# Reading a Nanobody Interface, One Edit at a Time

The surface covered here is a helical patch with a greasy middle and polar edges. One helical stretch of the target offers Glu94, Val97, Leu100 and His101. A second, near Ala24, lies alongside, and Met1 and Ile104 add loop contacts at the margins. The target is a HEPN domain-containing protein from Curtobacterium, and the chain shown may be only one domain of it.

Target sequence: MYVESTSHADWKAAGANAVLGGIAASDAICGALLGHHHLGEDHAAARRLLDQACAPDTRPGQHFKRLTDEKTHFQYSSSRVTQEKTRTLVTALERLVSTLHDRI

The binder is a nanobody, a single antibody domain that mostly grips through three loops, CDR1, CDR2 and CDR3. Residues are counted straight along each chain, not by an antibody numbering scheme.

Starting binder sequence: QVQLQESGGGLVQPGGSLRLSCTASESMSNVLLVGWYRQISGKERELVARIPMLSGRTDYSDSVKGRFTITRDNTKNTVYLQMNSLKRGDTAVYYCNALELIGSPASKIWGQGTQVTVSS

Co-folded model of the target and the binder:
């Protein structure tokens, strides 16, 4: 798996995919539970909608925040990332995916 | 949207082994999670094993841990469940499930199920 590689490029790809997957998972949770999802680039607004959808459980919103806080850093080609940070993002994605599966 | 086909079920004696296959109709590139579930007669469908497609960090229910192994072969669009040391309590219909994101909304896709019967 890319996250367990020793390659920086693999870590960057795994993290970037985790962020994109997490945004898609959040949109799907909101669509299933509220009938709509946040449009646009405002991740704080998207998190608030996810928190609303999953209330009173705020853990999915926390996982979403971990992912979106790192979007720019993992996206730009000149940035450096660590394996540890990449693992954190993949784990956050897995928590969101589990929530999506359970709720739809 | 992918479609799932299970195979490999059958009749086996206690202590025996079976390997279930779940083959997707097309690439699983948009699939985030694949799992095996089972329905024991008279009970609700329950999780057996799952594999998140990005990490590969498999997860198992306590009742099968150490006996069952979920694996994947991306070149064949197939996920396997190797079932060893089978017990009569493992008798159930086994279902494959995929969580697919093709834009929004996501969908859960189920196979038709395959019967596993552990009997003397």
């Amino acid at each position: 798996m890319y996250v367990e590689s020793t390659s920086h490029a693999d870590w960057k790809a795994a993290g970037a995919n985790a962020v994109l997957g997490g945004i898609a998972a959040s949109d799907a949770i909101c669509g299933a539970l509220l009938g709509h999802h946040h449009l646009g680039e405002d991740h704080a607004a998207a998190r608030r909608l996810l928190d609303q959808a999953c209330a009173p459980d705020t853990r999915p919103g926390q996982h979403f925040k971990r992912l979106t806080d790192e979007k720019t850093h993992f996206q730009y080609s000149s940035s450096r990332v660590t394996q540890e940070k990449t693992r954190t993002l993949v784990t956050a994605l897995e928590r969101l995916v589990s929530t999506l599966h359970d709720r739809i | 949207q992918v479609q799932l086909q299970e195979s490999g079920g059958g009749l086996v004696q206690p202590g025996g082994s079976l390997r279930l296959s779940c083959t997707a109709s097309e690439s699983m590139s948009n699939v985030l999670l694949v799992g095996w579930y089972r329905q024991i007669s008279g009970k609700e469908r329950e999780l057996v094993a799952r594999i998140p497609m990005l990490s590969g960090r498999t997860d198992y229910s306590d009742s099968v841990k150490g006996r069952f192994t979920i694996t994947r072969d991306n070149t064949k669009n197939t996920v396997y469940l190797q079932m060893n040391s089978l017990k009569r309590g493992d008798t159930a219909v086994y279902y494959c499930n995929a969580l697919e994101l093709i834009g929004s909304p996501a969908s859960k896709i189920w196979g038709q199920g395959t019967q596993v019967t552990v009997s003397s």

In the starting model, the binder's Leu32 and Leu33 (CDR1) sit on the target's Val97, and Leu33 also reaches His101. In CDR2, Ser55 hydrogen-bonds to Glu94 and Arg57 forms salt bridges with Glu4 and Glu94. In CDR3, Leu99 covers Leu100 and His101, Leu101 rests on Ala24, and Lys108 holds the chain's end near Ile104.

Every structure and every verdict on binding below is computed; nothing has been measured in a laboratory. Each variant is compared with the parent, meaning the best design so far. An edit is carried forward only when its variant becomes the new parent. Try to guess each answer before reading it.

## CDR1 and CDR2 over the Val97 helix

Q: Leu33 sits in CDR1, against the target's Val97 and His101. Tell me whether the Leu33→Val variant gains or loses affinity for the target.

A: Neither; predicted affinity is about unchanged, and the parent stays. Val33 makes only light contact with Val97 and His101. Elsewhere, the binder's Leu32 moves from Val97 to Gly21, Leu101 picks up Leu20 and Gly21, and Asn97 loses its hydrogen bond to His101. Valine is smaller but still greasy, so the patch probably tolerates it while neighbours make up the difference.

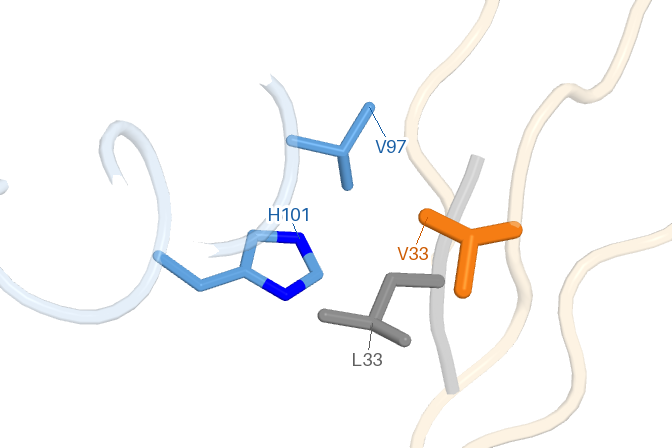
Close-up of Leu33→Val, with the old side chain in gray, the new one in orange and the target's Val97 and His101 in blue. Only one of the repeated predictions is pictured each time, with dashes for its possible hydrogen bonds; the description keeps to bonds found in a majority of the models.

Q: Arg50, in CDR2, lies near the target's Ser98. Will the target be bound less tightly after Arg50→Tyr?

A: Yes, far less tightly, by prediction, so the parent stays. The model no longer settles on a dependable placement for the binder, which leaves no new contacts to read. The old ones offer little help: Arg50 only grazes Ser98 in the parent. The edit swaps a positive charge for an aromatic ring, but the contacts don't explain why that costs so much.

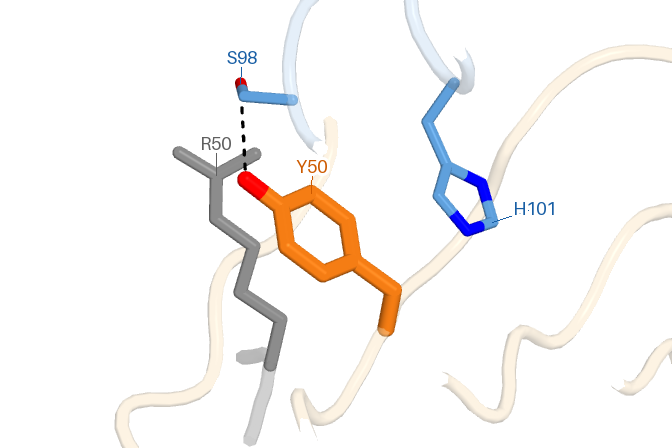
Close-up of Arg50→Tyr, with the target's Ser98 and His101.

Q: Leu54, in CDR2, rests on the target's Asn17. True or false: Leu54→Val makes the binder a weaker binder of the target.

A: False; its predicted binding barely shifts, and the parent stays. Val54 packs on Met1 and Val90 instead, and its backbone hydrogen-bonds to Glu94. The binder's Arg50 gains a hydrogen bond to His101 and a salt bridge with Asp102, while Arg57 loses its salt bridge with Glu94 and Leu101 leaves Ala24. One greasy side chain replaces another, and the gains and losses plausibly cancel.

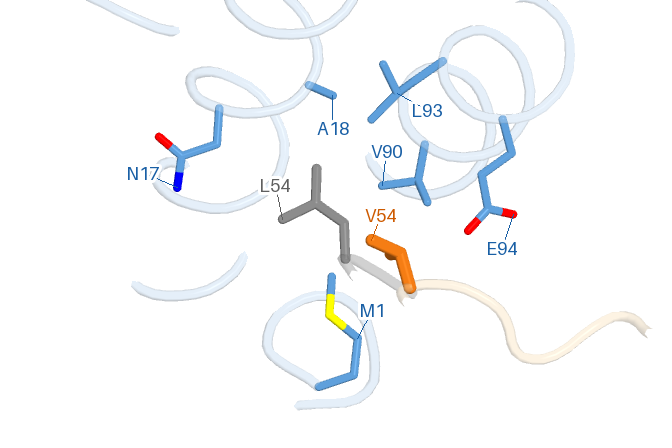
Close-up of Leu54→Val, with the target's Met1, Asn17, Ala18, Val90, Leu93 and Glu94.

## The end of CDR3, by Ile104

Q: Lys108, late in CDR3, hydrogen-bonds to the target's backbone at His101 and Ile104 and packs on both residues. Is the Lys108→Tyr variant a stronger binder than the parent?

A: No, the two are predicted to be about equivalent, and the parent stays. Tyr108 gives up those contacts and packs on Leu100. The binder's Ser104 gains a hydrogen bond to Asp27, while Asn97 loses its bond to His101 and Leu101 leaves Ala24. Tyrosine's ring can cover a greasy neighbour, which may offset the lost lysine contacts.

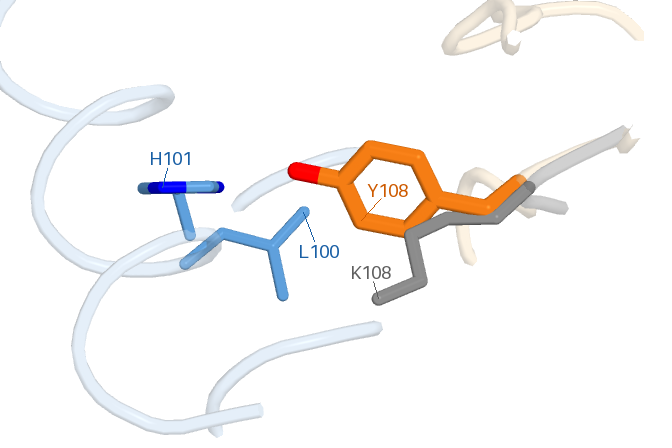
Close-up of Lys108→Tyr, the old binder laid onto the new pose, with the target's Leu100 and His101.

## CDR2 beside Glu94

Q: Ser55, in CDR2, hydrogen-bonds to the target's Glu94. Tell me whether the Ser55→Val variant gains or loses affinity for the target.

A: It loses affinity, by a large margin in the prediction, and the parent stays. The model finds no placement it can trust, so the contacts of Val55 are unknown. Valine's side chain has no polar group with which to answer Glu94, and that missing partner is a likely part of the cost.

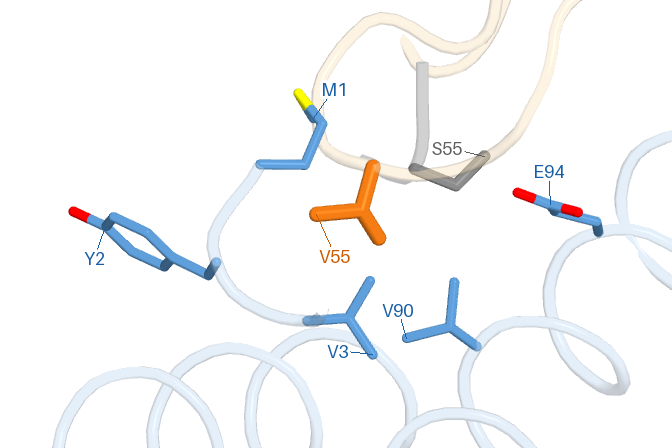
Close-up of Ser55→Val, the variant laid onto the earlier design's pose, with the target's Met1, Tyr2, Val3, Val90 and Glu94.

Q: Four edits now arrive together: Leu33→Phe in CDR1, Ser55→Glu in CDR2, and Asn97→Ser and Lys108→Arg in CDR3. Will the target be bound less tightly?

A: Yes, the prediction is much weaker binding, and the parent stays. In the parent, Leu33 packs on Val97 and His101, Ser55 bonds to Glu94, Asn97 bonds to His101, and Lys108 holds His101 and Ile104. With all four changed, no reliable pose emerges. Glu55 would put one acid near another, Glu94, which probably hurts, but the group can't show how much each edit contributes.

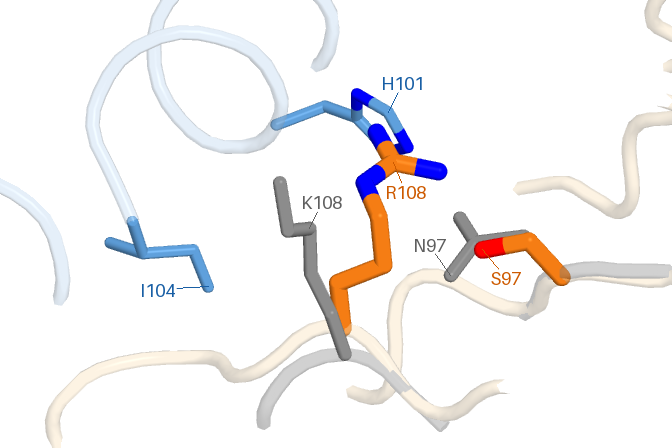
Close-up of Lys108→Arg and Asn97→Ser, the variant laid onto the earlier design's pose, with the target's His101 and Ile104.

Q: Ser55 again, this time with a large aromatic replacement. True or false: Ser55→Tyr makes the binder a weaker binder of the target.

A: True; it is predicted to become far weaker, and the parent stays. The serine's bond to Glu94 can't be traced in the variant, because the model commits to no single arrangement. Tyrosine still carries a hydroxyl, so the ability to hydrogen-bond is evidently not enough by itself. Its much greater bulk is the likelier problem.

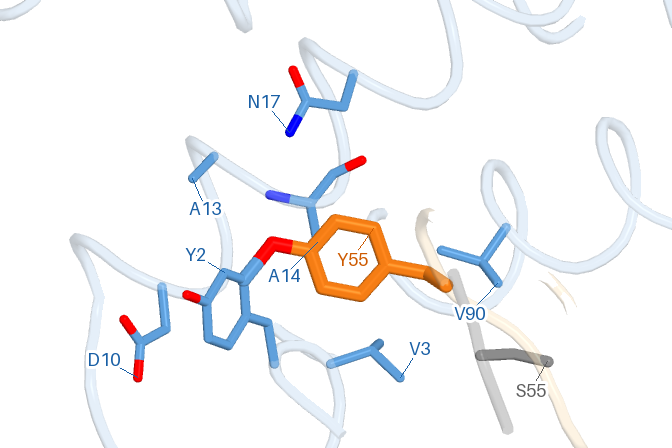
Close-up of Ser55→Tyr, with the target's Tyr2, Val3, Asp10, Ala13, Ala14, Asn17 and Val90.

Q: The next variant combines Pro52→Tyr and Met53→Ile in CDR2 with Ser104→Gly and Ala106→Phe in CDR3. Is it a stronger binder than the parent?

A: No, it is predicted to be weaker, and the parent stays. Before the edits, Pro52 packs on Glu94 and Ala106 on Leu100. Met53 lightly meets Met1, and Ser104 lightly meets Asp27, Ala28 and His37. Afterwards the model gives no trustworthy pose. Phenylalanine is much larger than alanine and may crowd the site at 106, but with four edits at once the blame can't be assigned.

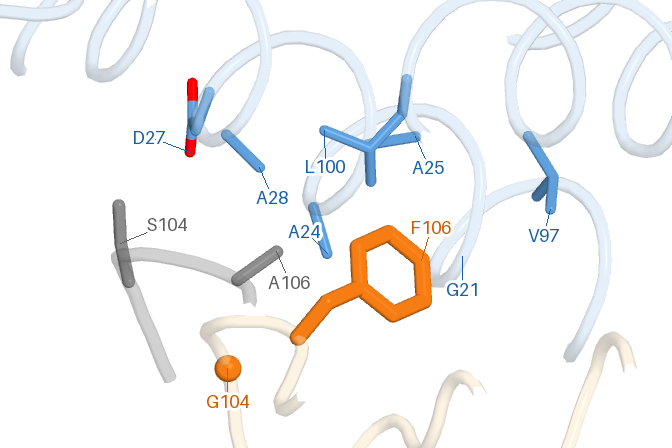
Close-up of Ala106→Phe and Ser104→Gly, with the target's Gly21, Ala24, Ala25, Asp27, Ala28, Val97 and Leu100.

Q: Asparagine is polar, like serine, but larger. Tell me whether the Ser55→Asn variant gains or loses affinity for the target.

A: It loses a great deal of affinity, according to the prediction, and the parent stays. Ser55 bonds to Glu94 in the parent; for Asn55 there is no settled pose to inspect. Asparagine can hydrogen-bond, so polarity alone does not seem to satisfy this position. Its extra size is a reasonable suspect.

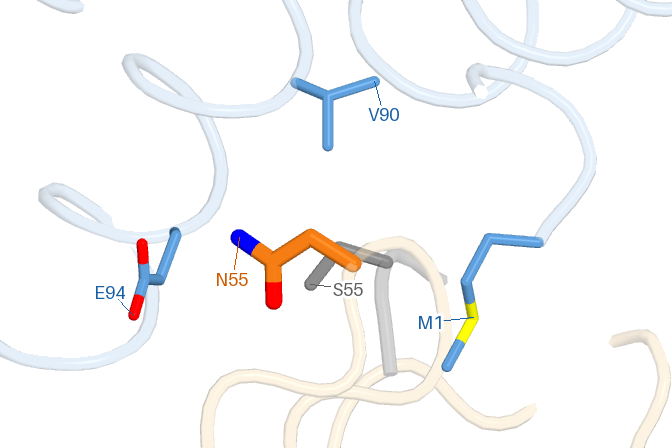
Close-up of Ser55→Asn, with the target's Met1, Val90 and Glu94.

Q: Alanine is about as small as serine but lacks the hydroxyl. Will the target be bound less tightly after Ser55→Ala?

A: Yes, much less tightly, as modelled, and the parent stays. Again no firm pose appears, and the side-chain bond to Glu94 can no longer form. Alanine brings no added bulk, so here the missing hydroxyl is the natural suspect. It complements the tyrosine and asparagine variants, which can hydrogen-bond but are larger.

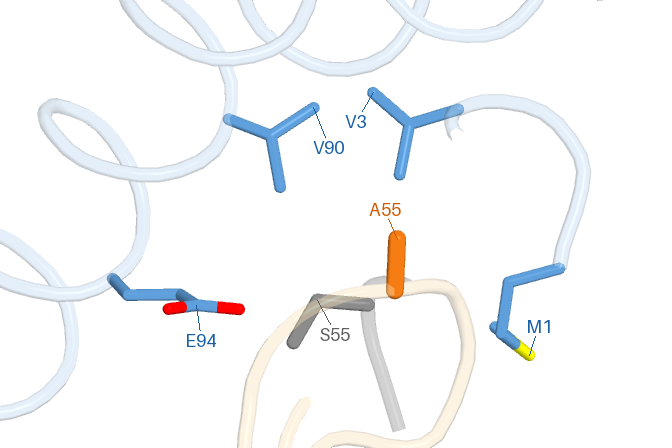
Close-up of Ser55→Ala, the variant laid onto the earlier design's pose, with the target's Met1, Val3, Val90 and Glu94.

## CDR3 against the Ala24 helix

Q: Leu101, in CDR3, packs on the target's Ala24. True or false: Leu101→Trp makes the binder a weaker binder of the target.

A: False; it is predicted to become a far stronger binder, and this variant is the new parent. Trp101 packs on Leu20 and Gly21 instead of Ala24. The binder's Leu32 adds Gly21 and Leu93, and the backbone of Leu54 bonds to that of Val3. Two hydrogen bonds disappear, from Asn97 to His101 and from Lys108 to the backbone of His101. Tryptophan's large greasy surface probably outweighs them.

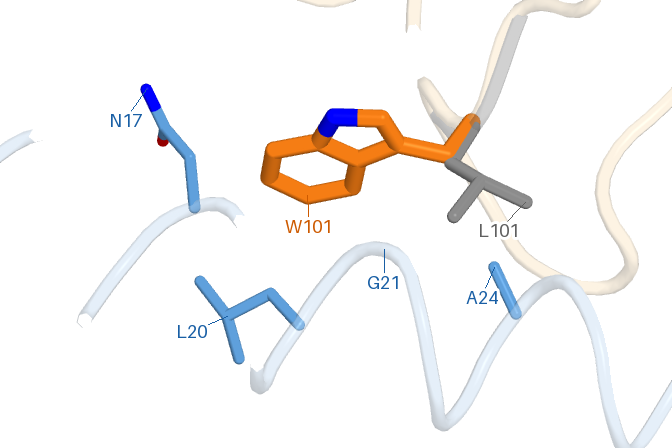
Close-up of Leu101→Trp, the old binder laid onto the new pose, with the target's Asn17, Leu20, Gly21 and Ala24.

Q: From this parent, four edits are made at once: Leu32→Gln in CDR1, and Leu99→Gly, Gly103→Leu and Ser104→Met in CDR3. Is the variant a stronger binder than the parent?

A: No, it is predicted to be far weaker, and the parent stays. Leu32 had covered Gly21, Leu93 and Val97, and Leu99 had covered Val97 and Leu100. Gly103 merely brushed Ala24, while Ser104 packed there and bonded to Asp27. No dependable pose survives. Losing two greasy leucines from a greasy patch is a plausible cause, though the edits are not separated here.

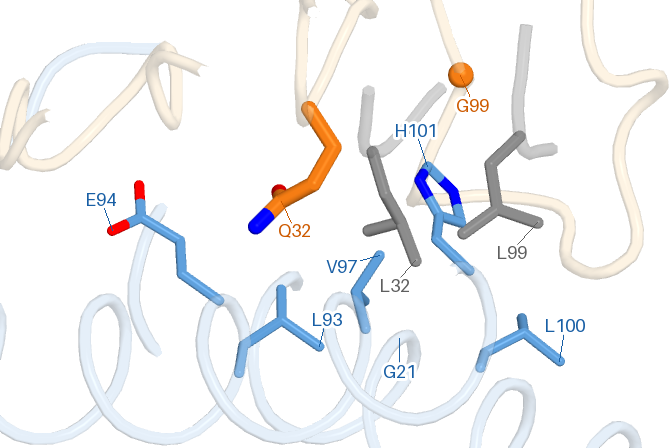
Close-up of Leu32→Gln and Leu99→Gly, with the target's Gly21, Leu93, Glu94, Val97, Leu100 and His101.

Q: Leu99, in CDR3, packs on the target's Val97 and Leu100. Tell me whether the Leu99→Tyr variant gains or loses affinity for the target.

A: It loses affinity, and the predicted drop is large, so the parent stays. Tyr99 still packs on Leu100 and adds His101, but it gives up Val97. The binder's Tyr37, in the framework, also gains packing on His101. Tyrosine is bulkier and more polar than leucine, which may suit Val97 less well, yet these contacts don't account for so big a fall.

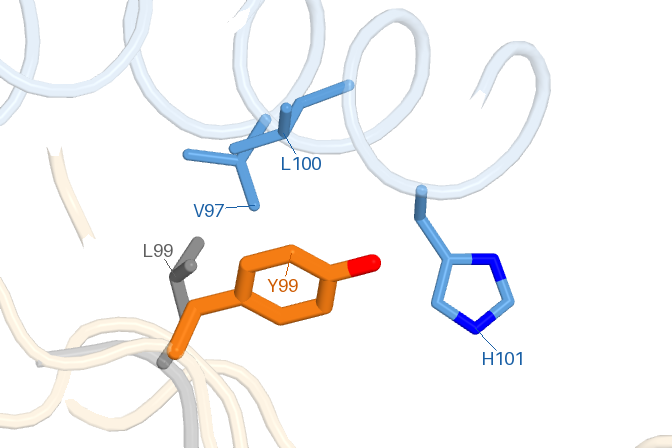
Close-up of Leu99→Tyr, with the target's Val97, Leu100 and His101.

Q: Another group: Leu54→Arg and Gly56→Phe in CDR2, with Trp101→Tyr and Ser104→Phe in CDR3. Will the target be bound less tightly?

A: Yes, far less tightly, the model predicts, and the parent stays. Leu54 had packed on Ala14, Asn17, Ala18 and Val90, with a backbone bond to Val3. Trp101 had covered Leu20 and Gly21, and Ser104 had packed on Ala24 and bonded to Asp27. Gly56 had no lasting contact. The variant has no reliable pose. Arginine's charge fits poorly among greasy neighbours, one possible factor among four.

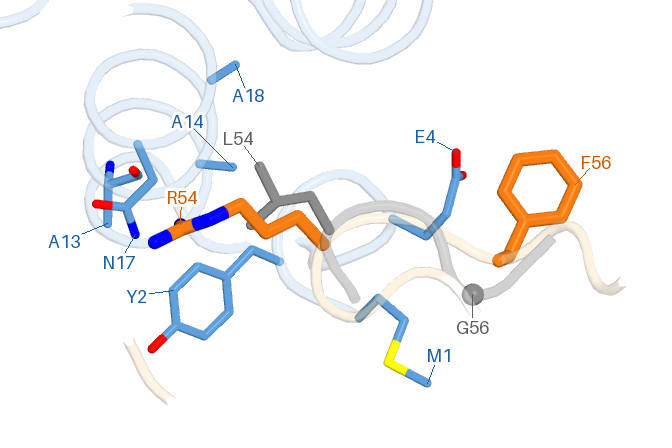
Close-up of Leu54→Arg and Gly56→Phe, the variant laid onto the earlier design's pose, with the target's Met1, Tyr2, Glu4, Ala13, Ala14, Asn17 and Ala18.

## All three loops together

Q: Pro52, in CDR2, packs on the target's Glu94. True or false: Pro52→Phe makes the binder a weaker binder of the target.

A: False; it is predicted to become a stronger binder, and this variant is the new parent. Phe52 keeps the packing on Glu94. The binder's Arg50 gains a hydrogen bond to His101, and Arg57 loses one to Thr91. Phenylalanine offers a larger greasy surface than proline, which probably helps on this side of the patch.

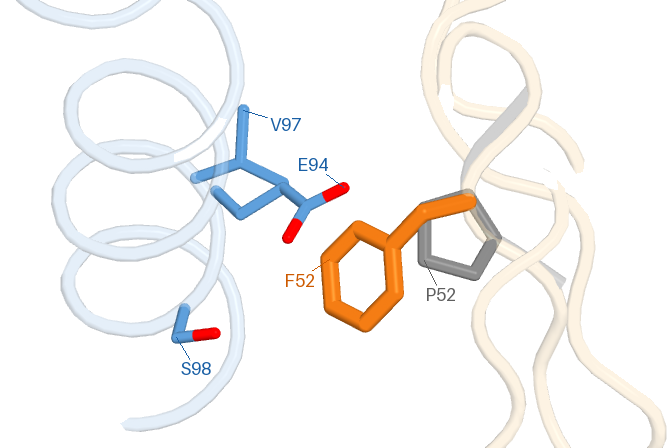
Close-up of Pro52→Phe, with the target's Glu94, Val97 and Ser98.

Q: Leu32, in CDR1, now packs on the target's Gly21 and Leu93. Is the Leu32→Gln variant a stronger binder than the parent?

A: No, it is predicted to be weaker, and the parent stays. Gln32 only skims Val97, and the whole binder shifts. Phe52 gains Val97, Arg57 packs on Glu94, and Asn97 bonds to His101. In exchange, Arg50 loses its bond to His101, and Leu54 loses its backbone bond to Val3 and its packing on Ala14. A polar amide is likely a poor substitute for leucine on a greasy surface.

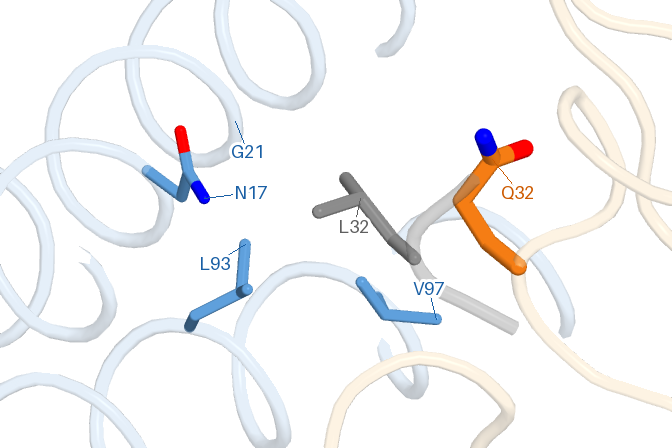
Close-up of Leu32→Gln, with the target's Asn17, Gly21, Leu93 and Val97.

Q: Four edits together: Arg57→Ser in CDR2, and Trp101→Leu, Pro105→Arg and Ser107→Thr in CDR3. Tell me whether the variant gains or loses affinity for the target.

A: It gains affinity, by prediction, and becomes the new parent. Ser57 replaces a salt bridge to Glu94 with a hydrogen bond. Leu101 packs on Ala24 and Ala28, where Trp101 had covered Asn17, Leu20 and Gly21. Arg105 drops proline's contacts with Asp27, Ala28 and His37, and Thr107 barely meets Ile104. The binder shifts: Phe52 gains Val97, Leu54 gains Leu93, and Asn97 bonds to His101, while Leu32 leaves Gly21 and Leu93 and Arg50 loses His101. The contacts don't reveal which edit helps.

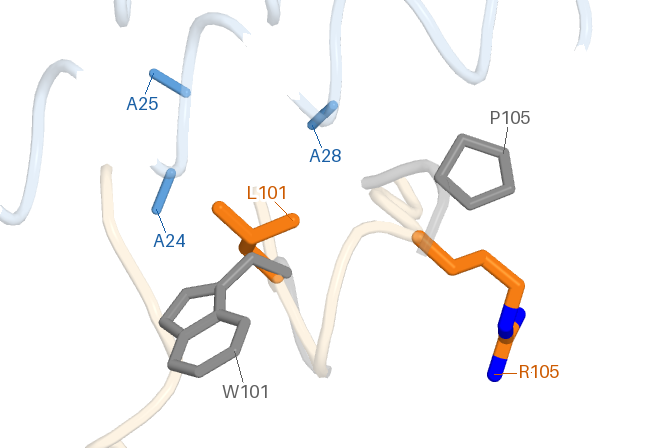
Close-up of Trp101→Leu and Pro105→Arg, the old binder laid onto the new pose, with the target's Ala24, Ala25 and Ala28.

Q: Ala106, in CDR3, packs on the target's Leu100. Will the target be bound less tightly after Ala106→Pro?

A: No, about equally tightly, as predicted, and the parent stays. Pro106 keeps Leu100 and adds Ala28 and Ile104, but the binder's Leu99 lets go of Ile104. Proline is still compact and greasy, so it probably suits the spot, with its gains offset by that loss.

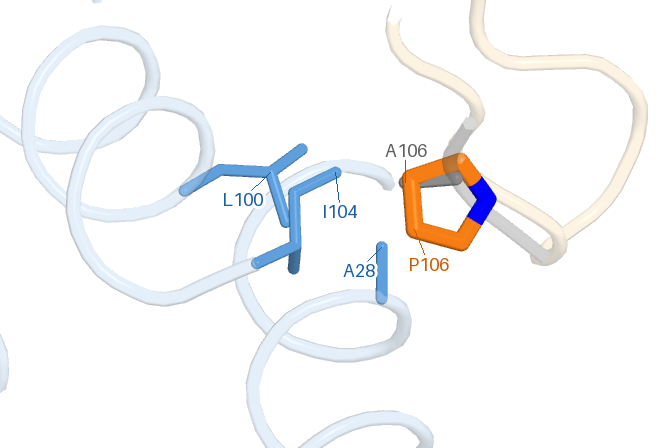
Close-up of Ala106→Pro, with the target's Ala28, Leu100 and Ile104.

## The finished interface

The best design is therefore the last parent. It differs from the starting binder by Pro52→Phe, Arg57→Ser, Pro105→Arg and Ser107→Thr, with position 101 back to leucine. It is predicted to bind far more strongly than the start.

Final binder sequence: QVQLQESGGGLVQPGGSLRLSCTASESMSNVLLVGWYRQISGKERELVARIFMLSGSTDYSDSVKGRFTITRDNTKNTVYLQMNSLKRGDTAVYYCNALELIGSRATKIWGQGTQVTVSS

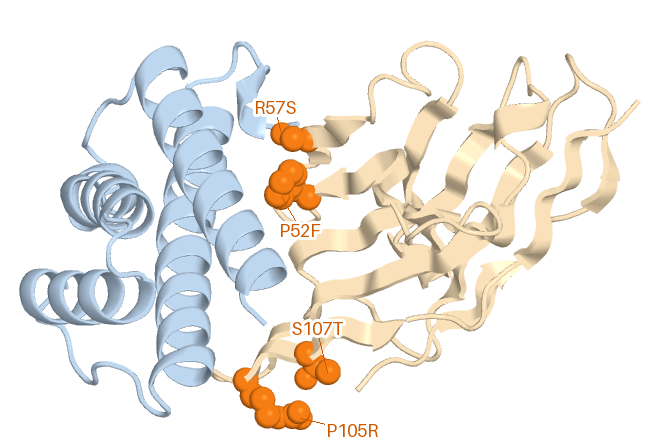
The whole final complex, with the target in pale blue, the binder in pale orange, and the side chains that differ from the start as orange spheres.

## What this target wants from a binder

The predictions favor greasy side chains over the middle of the patch. Leucine serves well at 32, where glutamine alone weakens predicted binding, and at 99, where tyrosine does so severely. Valine is tolerated at 33 and 54. Position 52 favors phenylalanine, which packs on Glu94 and, in the final model, Val97. Position 101 wants a greasy residue, but which one depends on the surroundings: tryptophan helps greatly in the starting design, yet leucine returns within a group that improves on it.

Beside Glu94, the predictions favor keeping Ser55. Valine, tyrosine, asparagine and alanine each fail badly there, and glutamate fails within a group. Something both small and able to hydrogen-bond seems to be needed. Position 57 is looser, since arginine and serine can both reach Glu94.

Arg50 is best kept, although its contacts don't say why. At the end of CDR3, 108 accepts lysine or tyrosine, and 106 accepts alanine or proline. Asn97's bond to His101 looks useful but not essential, because the tryptophan variant improves without it.

What to avoid: bulk or lost polarity at 55, and polar replacements for Leu32. Acid near Glu94, arginine at 54 and phenylalanine at 106 also deserve caution, but they were seen only in groups, so the case against each remains open.